Substitutions in a minibinder designed against holo-[acyl-carrier-protein] synthase

Target, holo-[acyl-carrier-protein] synthase from the Terrabacteria group: MAVVLHCGTDLVEIERIRNAVARLGQPFLDRIWTAGEQADCYQGDPERPAAAASLAARFAAKEAVAKALGTGIGRQGIRWTDLVVVRTAGGAPAIRLEGSARDVYARLCGRSLAISLAHEQQMAVAFCVLLCDCDDETNGHSALCY

Starting binder: MNELVKEAKKVHKELKDFLKKKRKKYGDKKDKYKFEAILEVEDKRYLITFYVDLNKKNPDDVIVEELKKKKN

Structure prediction before any mutation:
């Protein structure tokens, strides 16, 4: 059994996100965050003061996840919205992989993926840990990792 | 378990190196971070805690704990 951890880390200026939303508007929001993520960040108030920080944390999380997957975003078919930040029942952040991101995760023999977020006044920080273990898949009825 | 601890220490070094580089670039005053990850391996759950102190060594920088089942 060959347990491997991959990780990714990203740090995002909150003001960069605020300025981009102000300049580029809804098309920018829709390209990067799902409707559900936007609802979580704005909480029904389009002028919510904390929305930019919440958006920036999710942006950093998606970058961190993409680094852990080894693909980046926008290349090889992974979209920003394929990496969905959700909240668990306890309020902790988690990531749901959609579309091509799920395929990459499976090809890496992904077993478990966790994200952790930290925040300060100017910067959002995200850290992703991906656990991979190919033994069960390589010993099974022959799904090959690509 | 020994493999998971070894991998977590590798990841911790990568995390610390990244944060050091970004502190230089952005002038960020935050020197201490704590990140937690809950990972599942073979029906067992592990809490991995990553402590980062950019100003000094920390002898217990990475802690791996098996989480007990809450009830049957």
């Amino acid at each position: 059994m060959a347990v491997v951890l991959h990780c990714g880390t990203d740090l995002v200026e909150i003001e960069r996100i605020r300025n981009a939303v102000a300049r580029l508007g809804q098309p920018f929001l829709d390209r990067i965050w799902t409707a559900g993520e936007q609802a979580d960040c704005y909480q029904g108030d389009p002028e919510r003061p904390a929305a930019a920080a919440s958006l920036a944390a999710r942006f950093a999380a998606k970058e961190a996840v993409a680094k852990a997957l080894g693909t980046g975003i926008g290349r090889q078919g992974i979209r920003w919205t394929d990496l969905v930040v959700v909240r668990t029942a306890g309020g902790a952040p988690a990531i749901r992989l959609e579309g091509s991101a799920r395929d990459v995760y499976a090809r890496l023999c992904g077993r478990s993926l966790a994200i952790s977020l930290a925040h300060e006044q100017q910067m959002a920080v995200a850290f992703c840990v991906l656990l991979c273990d190919c033994d069960d898949e390589t010993n099974g009825h022959s799904a090959l990792c690509y | 378990m020994n493999e998971l601890v070894k991998e977590a220490k590798k990841v911790h070094k990568e995390l610390k190196d990244f944060l050091k580089k970004k502190r230089k670039k952005y002038g960020d005053k935050k020197d201490k971070y704590k990140f937690e990850a809950i990972l599942e391996v073979e029906d067992k759950r592990y809490l991995i805690t990553f402590y980062v102190d950019l100003n000094k060594k920390n002898p217990d920088d990475v802690i791996v704990e098996e989480l007990k089942k809450k009830k049957n």

All structures, and the effect of every substitution on binding, were predicted by computation rather than measured.

1. The first candidate carried A8E, at an alanine in the binder's first helix that only grazed target Leu5. Checked in silico, it looked like a severe downgrade, and the starting design remained the parent. No reliable bound arrangement emerged, so there were no new contacts to inspect. A longer, charged side chain was probably hard to accommodate beside the hydrophobic leucine.

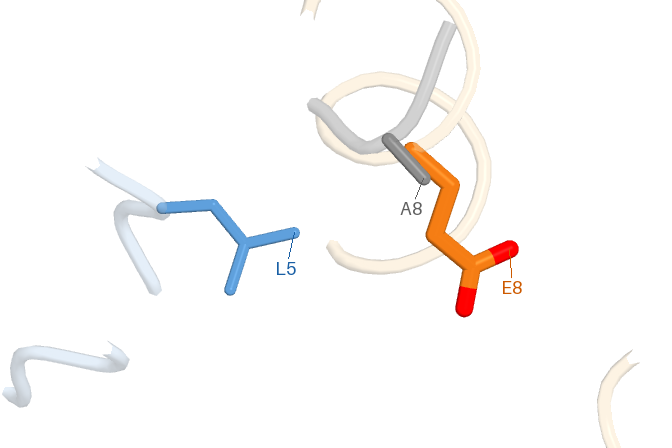
A8E beside target Leu5, with the old side chain in gray, the new one in orange and the target in blue. Only one of the repeated predictions is pictured each time, with dashes for its possible hydrogen bonds; the text follows the consensus of the predictions, so the two can differ.

2. V11A + A37P changed a helix valine that lay against target Leu5, Cys7 and Phe127, and a loop alanine that touched target Val129. Calculations indicated that the pair favored complex formation, and it became the parent. Ala11 kept only target Cys7, while Pro37 covered target Ala114, Ser116 and Val129. Binder Leu39 also reached that valine, although binder Leu4, Lys10 and Val41 lost contacts. The smaller residue may have let the helix settle differently, and proline may have stiffened the loop, but their contributions could not be separated.

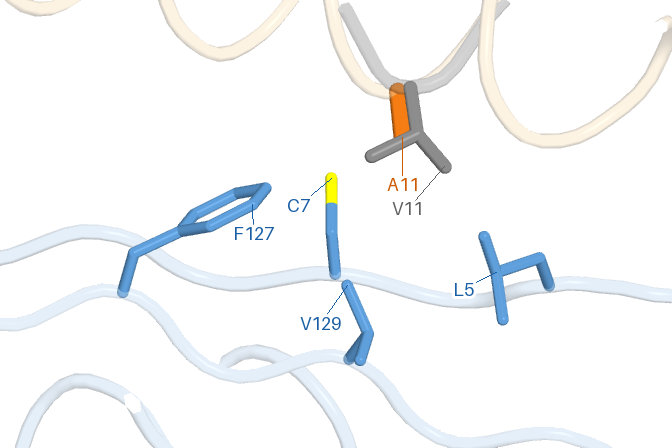
V11A with target Leu5, Cys7, Phe127 and Val129.

3. In E3D + L15F, both on the first helix, the glutamate had brushed the target's first three residues and the leucine had rested on target Thr9 and Phe127. The predicted binding outlook was neutral, and the parent was kept. Phe15 additionally reached target Cys7, Gly8 and Val129, but among other shifts, binder Glu36 lost its backbone hydrogen bond to target Ser116. Gains and losses may have cancelled.

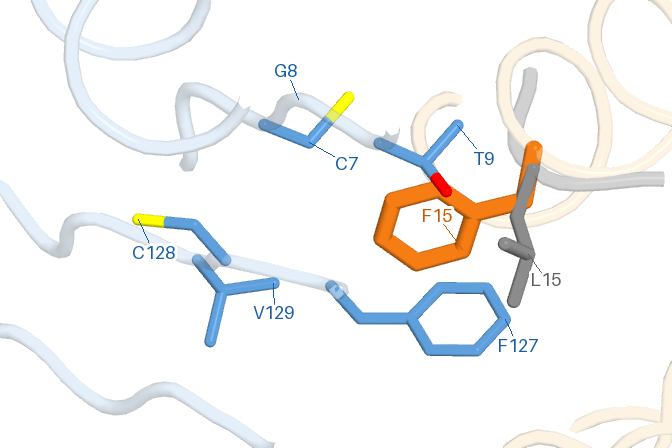
L15F among target Cys7, Gly8, Thr9, Phe127 and Val129.

4. Y33W enlarged a residue on the binder's first strand that skimmed target Ala118 and Val125. As far as predicted binding went, it was neutral and was not retained. Tryptophan made fuller contact with both residues, which suggested that extra packing at this spot was worth little.

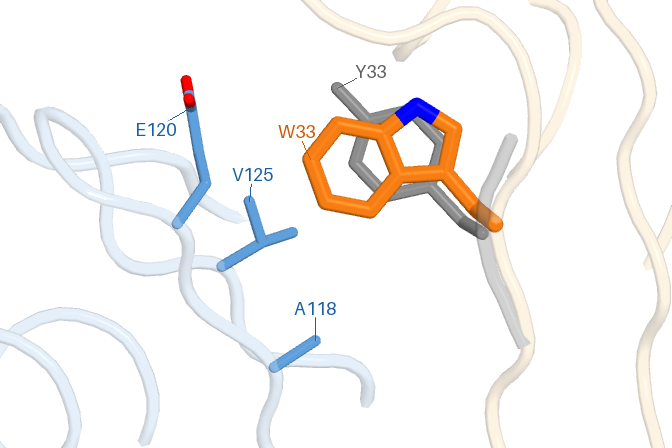
Y33W near target Ala118, Glu120 and Val125.

5. F18L removed an aromatic ring from the first helix, where it had lain against target Thr9 and Asp10. In silico, this looked like a large downgrade. Leu18 held only target Thr9, and binder Lys22 now formed a salt bridge with target Asp10 while approaching the like charge of target Lys67. The flat ring probably covered this stretch of strand in a way that a branched leucine could not.

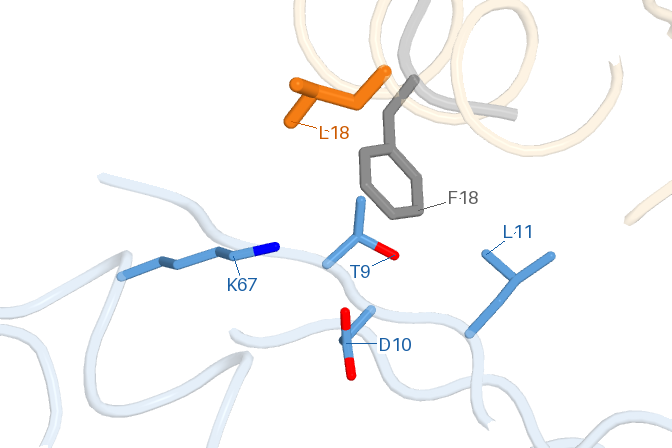
F18L with target Thr9, Asp10, Leu11 and Lys67.

6. A8S + I38T introduced hydroxyl groups on the first helix and second strand, at positions in light contact with target Leu5 and Ala114, respectively. The calculations found the pair neutral toward complex formation, leaving the parent in place. Both contacts stayed marginal. Position 8 thus appeared to accept a small polar residue, pointing to size or charge as the earlier trouble with glutamate.

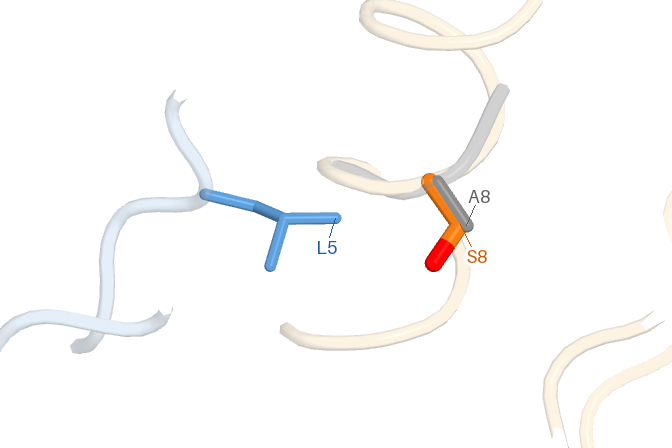
A8S beside target Leu5.

7. E7Q + D60L removed two binder charges. Helix residue Glu7 had lain along target Val3, Val4 and Leu5, hydrogen bonding to the leucine's backbone, while loop residue Asp60 had no lasting partner on the target. The computed outlook for binding was unchanged, as was the parent. Gln7 kept the hydrogen bond and all the packing except that on target Val3, so the charge itself seemed dispensable.

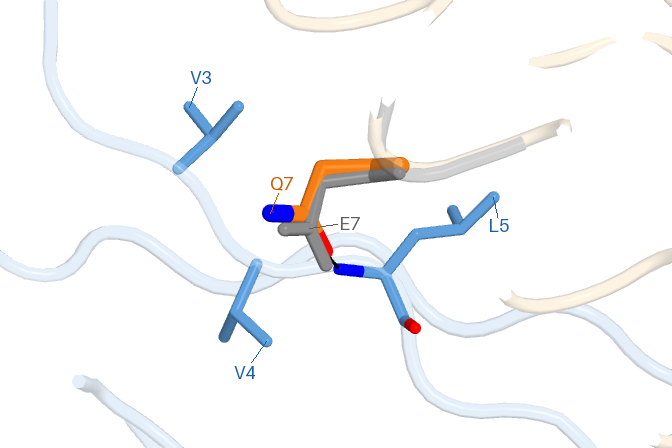
E7Q alongside target Val3, Val4 and Leu5.

8. A11F + K30E replaced the helix alanine facing target Cys7 and a loop lysine that leaned on target Glu120 and hydrogen bonded to the backbone of target His119. For modelled binding, the combination was strongly detrimental. The binder could no longer be placed with confidence. Phenylalanine may have crowded the helix away, or the new glutamate may have repelled target Glu120, and either could have been enough.

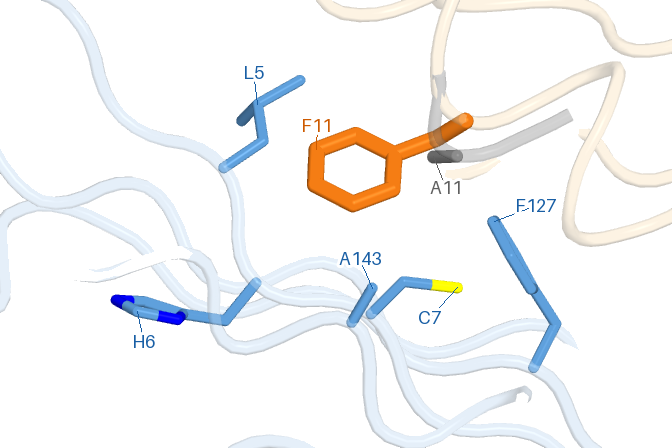
A11F among target Leu5, His6, Cys7 and Phe127.

9. E3M + L15V returned to the helix glutamate near the target's N-terminus and the leucine on target Thr9 and Phe127. Checked computationally, it looked like a wash and was not carried forward. Met3 only grazed target Val3, and Val15 kept both of the leucine's partners. Position 15 apparently accommodated hydrophobic side chains of quite different sizes.

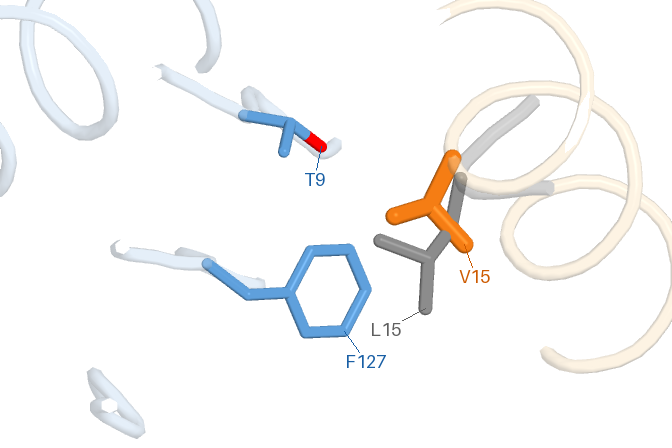
L15V against target Thr9 and Phe127.

10. A11E changed only the helix alanine that sat on target Cys7. Calculations indicated that it disfavored complex formation. Glu11 touched both target Leu5 and Cys7, while binder Glu14 lost its contact with that cysteine. The likely cost was pushing a carboxylate, which prefers water, into a close and largely nonpolar contact.

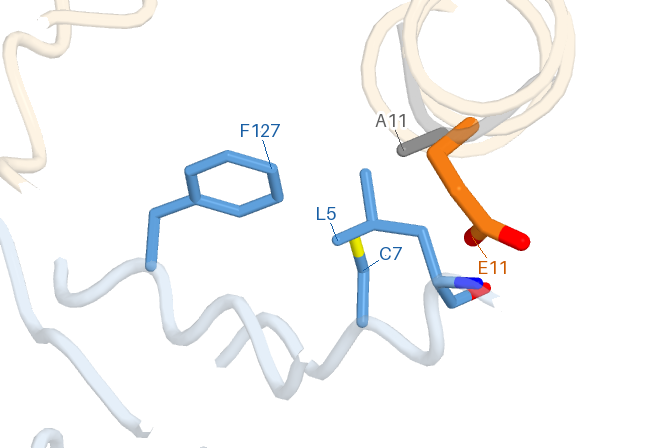
A11E with target Leu5, Cys7 and Phe127.

11. D28L replaced a loop aspartate that sat close to target Glu120, another negative charge. The predicted binding outlook was positive, and this candidate became the parent, adding D28L to V11A + A37P. Leu28 settled against target Met123. The substitution plausibly helped in two ways, by relieving repulsion and by supplying a hydrophobic contact.

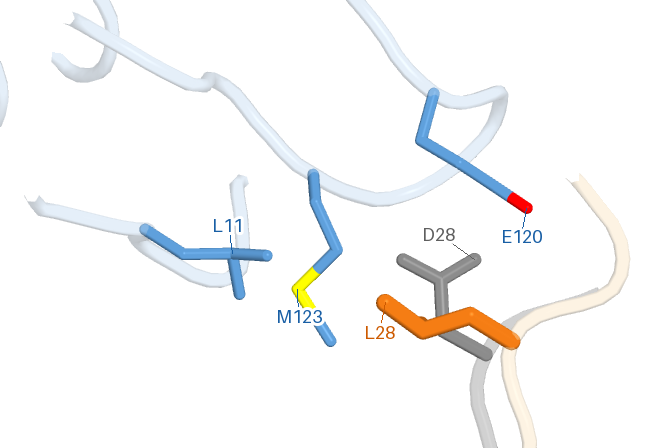
D28L near target Leu11, Glu120 and Met123.

12. K30H + L39H altered the loop lysine hydrogen bonded to target His119 and Glu120, and a second-strand leucine lying on target Ser112, Leu113 and Val129. As far as binding went, the pair was predicted to be detrimental. His30 still touched target Glu120 but lost both hydrogen bonds. His39 gained one to target Ser112 and spread onto target Ala114 and Leu131, while binder Glu7 and Pro37 each lost a contact. The lost loop bonds or a polar ring among hydrophobic neighbors could have been responsible.

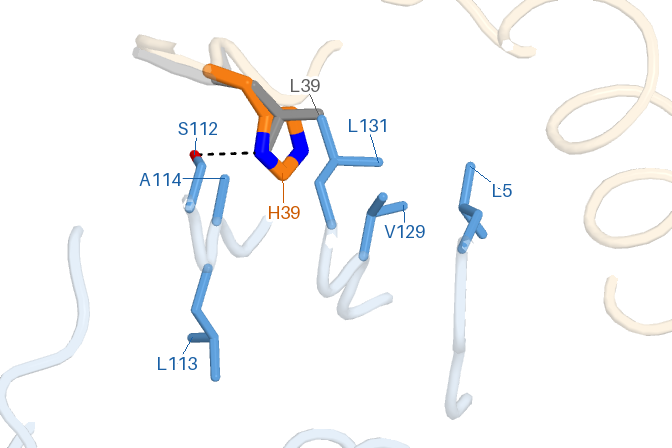
L39H among target Ser112, Leu113, Ala114, Val129 and Leu131.

13. F18Y + E42L changed the helix phenylalanine, which in this parent covered target Thr9, Asp10 and Leu11, and a loop glutamate salt bridged to target Arg111. In silico it looked like an even trade, and the parent stood. Tyr18 preserved the packing and added a hydrogen bond to the backbone of target Leu11, while Leu42 made no persistent contact. This fitted the idea that the ring was what mattered at position 18.

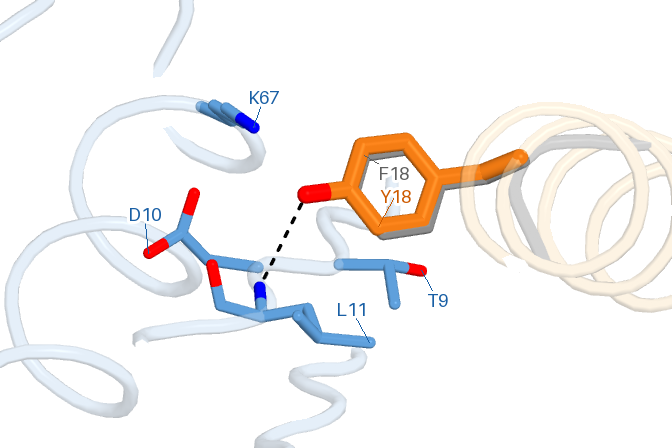
F18Y with target Thr9, Asp10, Leu11 and Lys67.

14. E3D + E14R shortened one helix glutamate, which brushed target Ala2 and Val3, and reversed the charge of another, which rested on target Cys7. By calculation, the pair was neutral toward complex formation and was not kept. Asp3 stayed peripheral and Arg14 still met the cysteine, though binder Lys30 lost its packing against target Glu120. The contact at position 14 probably did not depend on charge.

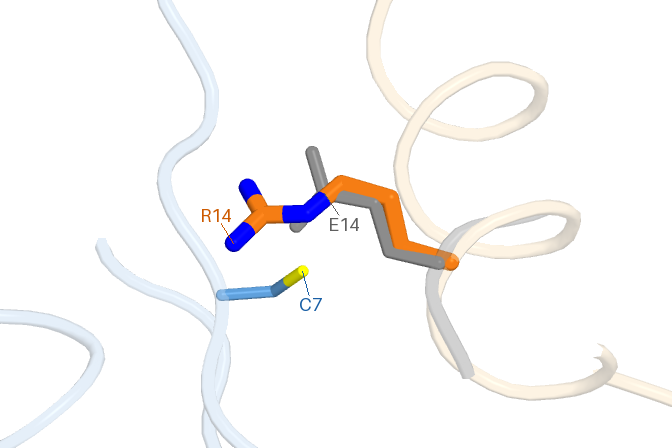
E14R beside target Cys7.

15. M1H replaced the binder's first residue, which had no stable contact with the target. The computed binding outlook was strongly negative. Histidine made no stable contact either, so the interface offered no explanation for the drop.

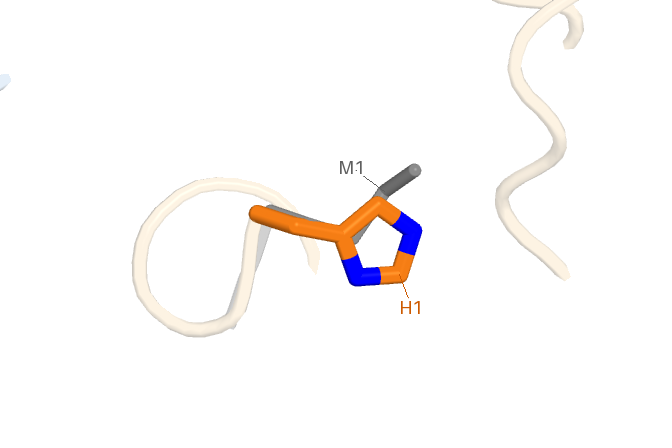
M1H, with no target residue close enough to be drawn.

16. E3M + E14T put uncharged residues in place of the helix glutamates that skimmed target Ala2 and Val3 and lay on target Cys7, respectively. For predicted binding the pair was neutral, and the parent was retained. Met3 lightly touched target Val3, and Thr14 maintained the cysteine contact. Neither position seemed to need a particular side chain.

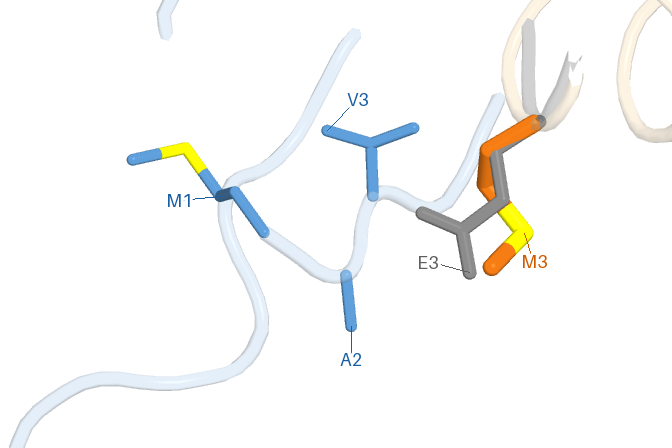
E3M near target Met1, Ala2 and Val3.

17. E42Q neutralized the loop glutamate paired with target Arg111. Checked in silico, it looked like a wash and was not adopted. Gln42 lost the salt bridge and found no other steady partner. That ion pair apparently contributed little, as is common where water competes for the charges.

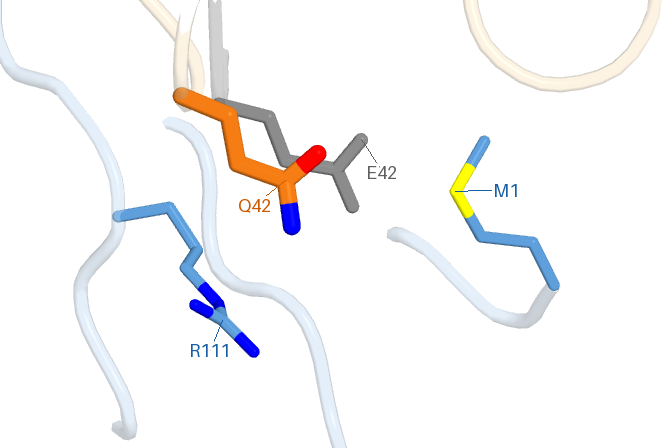
E42Q with target Met1 and Arg111.

The best design was candidate 11, carrying V11A + D28L + A37P. It was predicted to bind better than the starting design, with a confidently modelled interface.

Final binder: MNELVKEAKKAHKELKDFLKKKRKKYGLKKDKYKFEPILEVEDKRYLITFYVDLNKKNPDDVIVEELKKKKN

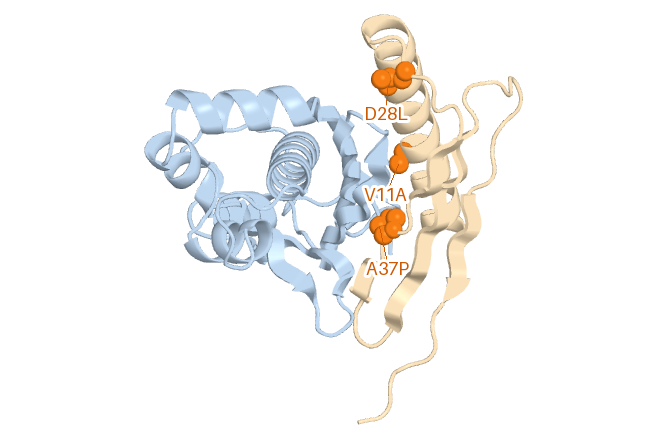
The final complex, with the target in pale blue, the binder in pale orange and the side chains that differ from the start as orange spheres.

The predictions favored a binder that covered the target's largely hydrophobic strands and secured that packing with backbone hydrogen bonds. On the binder's helix, Glu7, Ala11, Leu15 and Phe18 followed the target from Val3 to Leu11. Binder Phe35, Pro37, Leu39 and Phe50 covered the surface around target Ser116, Phe127 and Val129. Binder Lys29 and Lys30 made backbone hydrogen bonds to target Glu120, as did binder Glu36 and Glu40 to target Ser116 and Ser112.

The preferred binder side chains were small at 8 and 11, aromatic at 18, and leucine rather than aspartate at 28. Proline at 37 was favored together with alanine at 11. Position 15 took several hydrophobic residues, and the charges at 3, 7, 14 and 42 appeared optional. The predictions argued against glutamate at 8 or 11, leucine at 18 and, for unexplained reasons, histidine at 1. They also disfavored A11F + K30E and K30H + L39H, making Lys30 and Leu39 the safer choices to keep.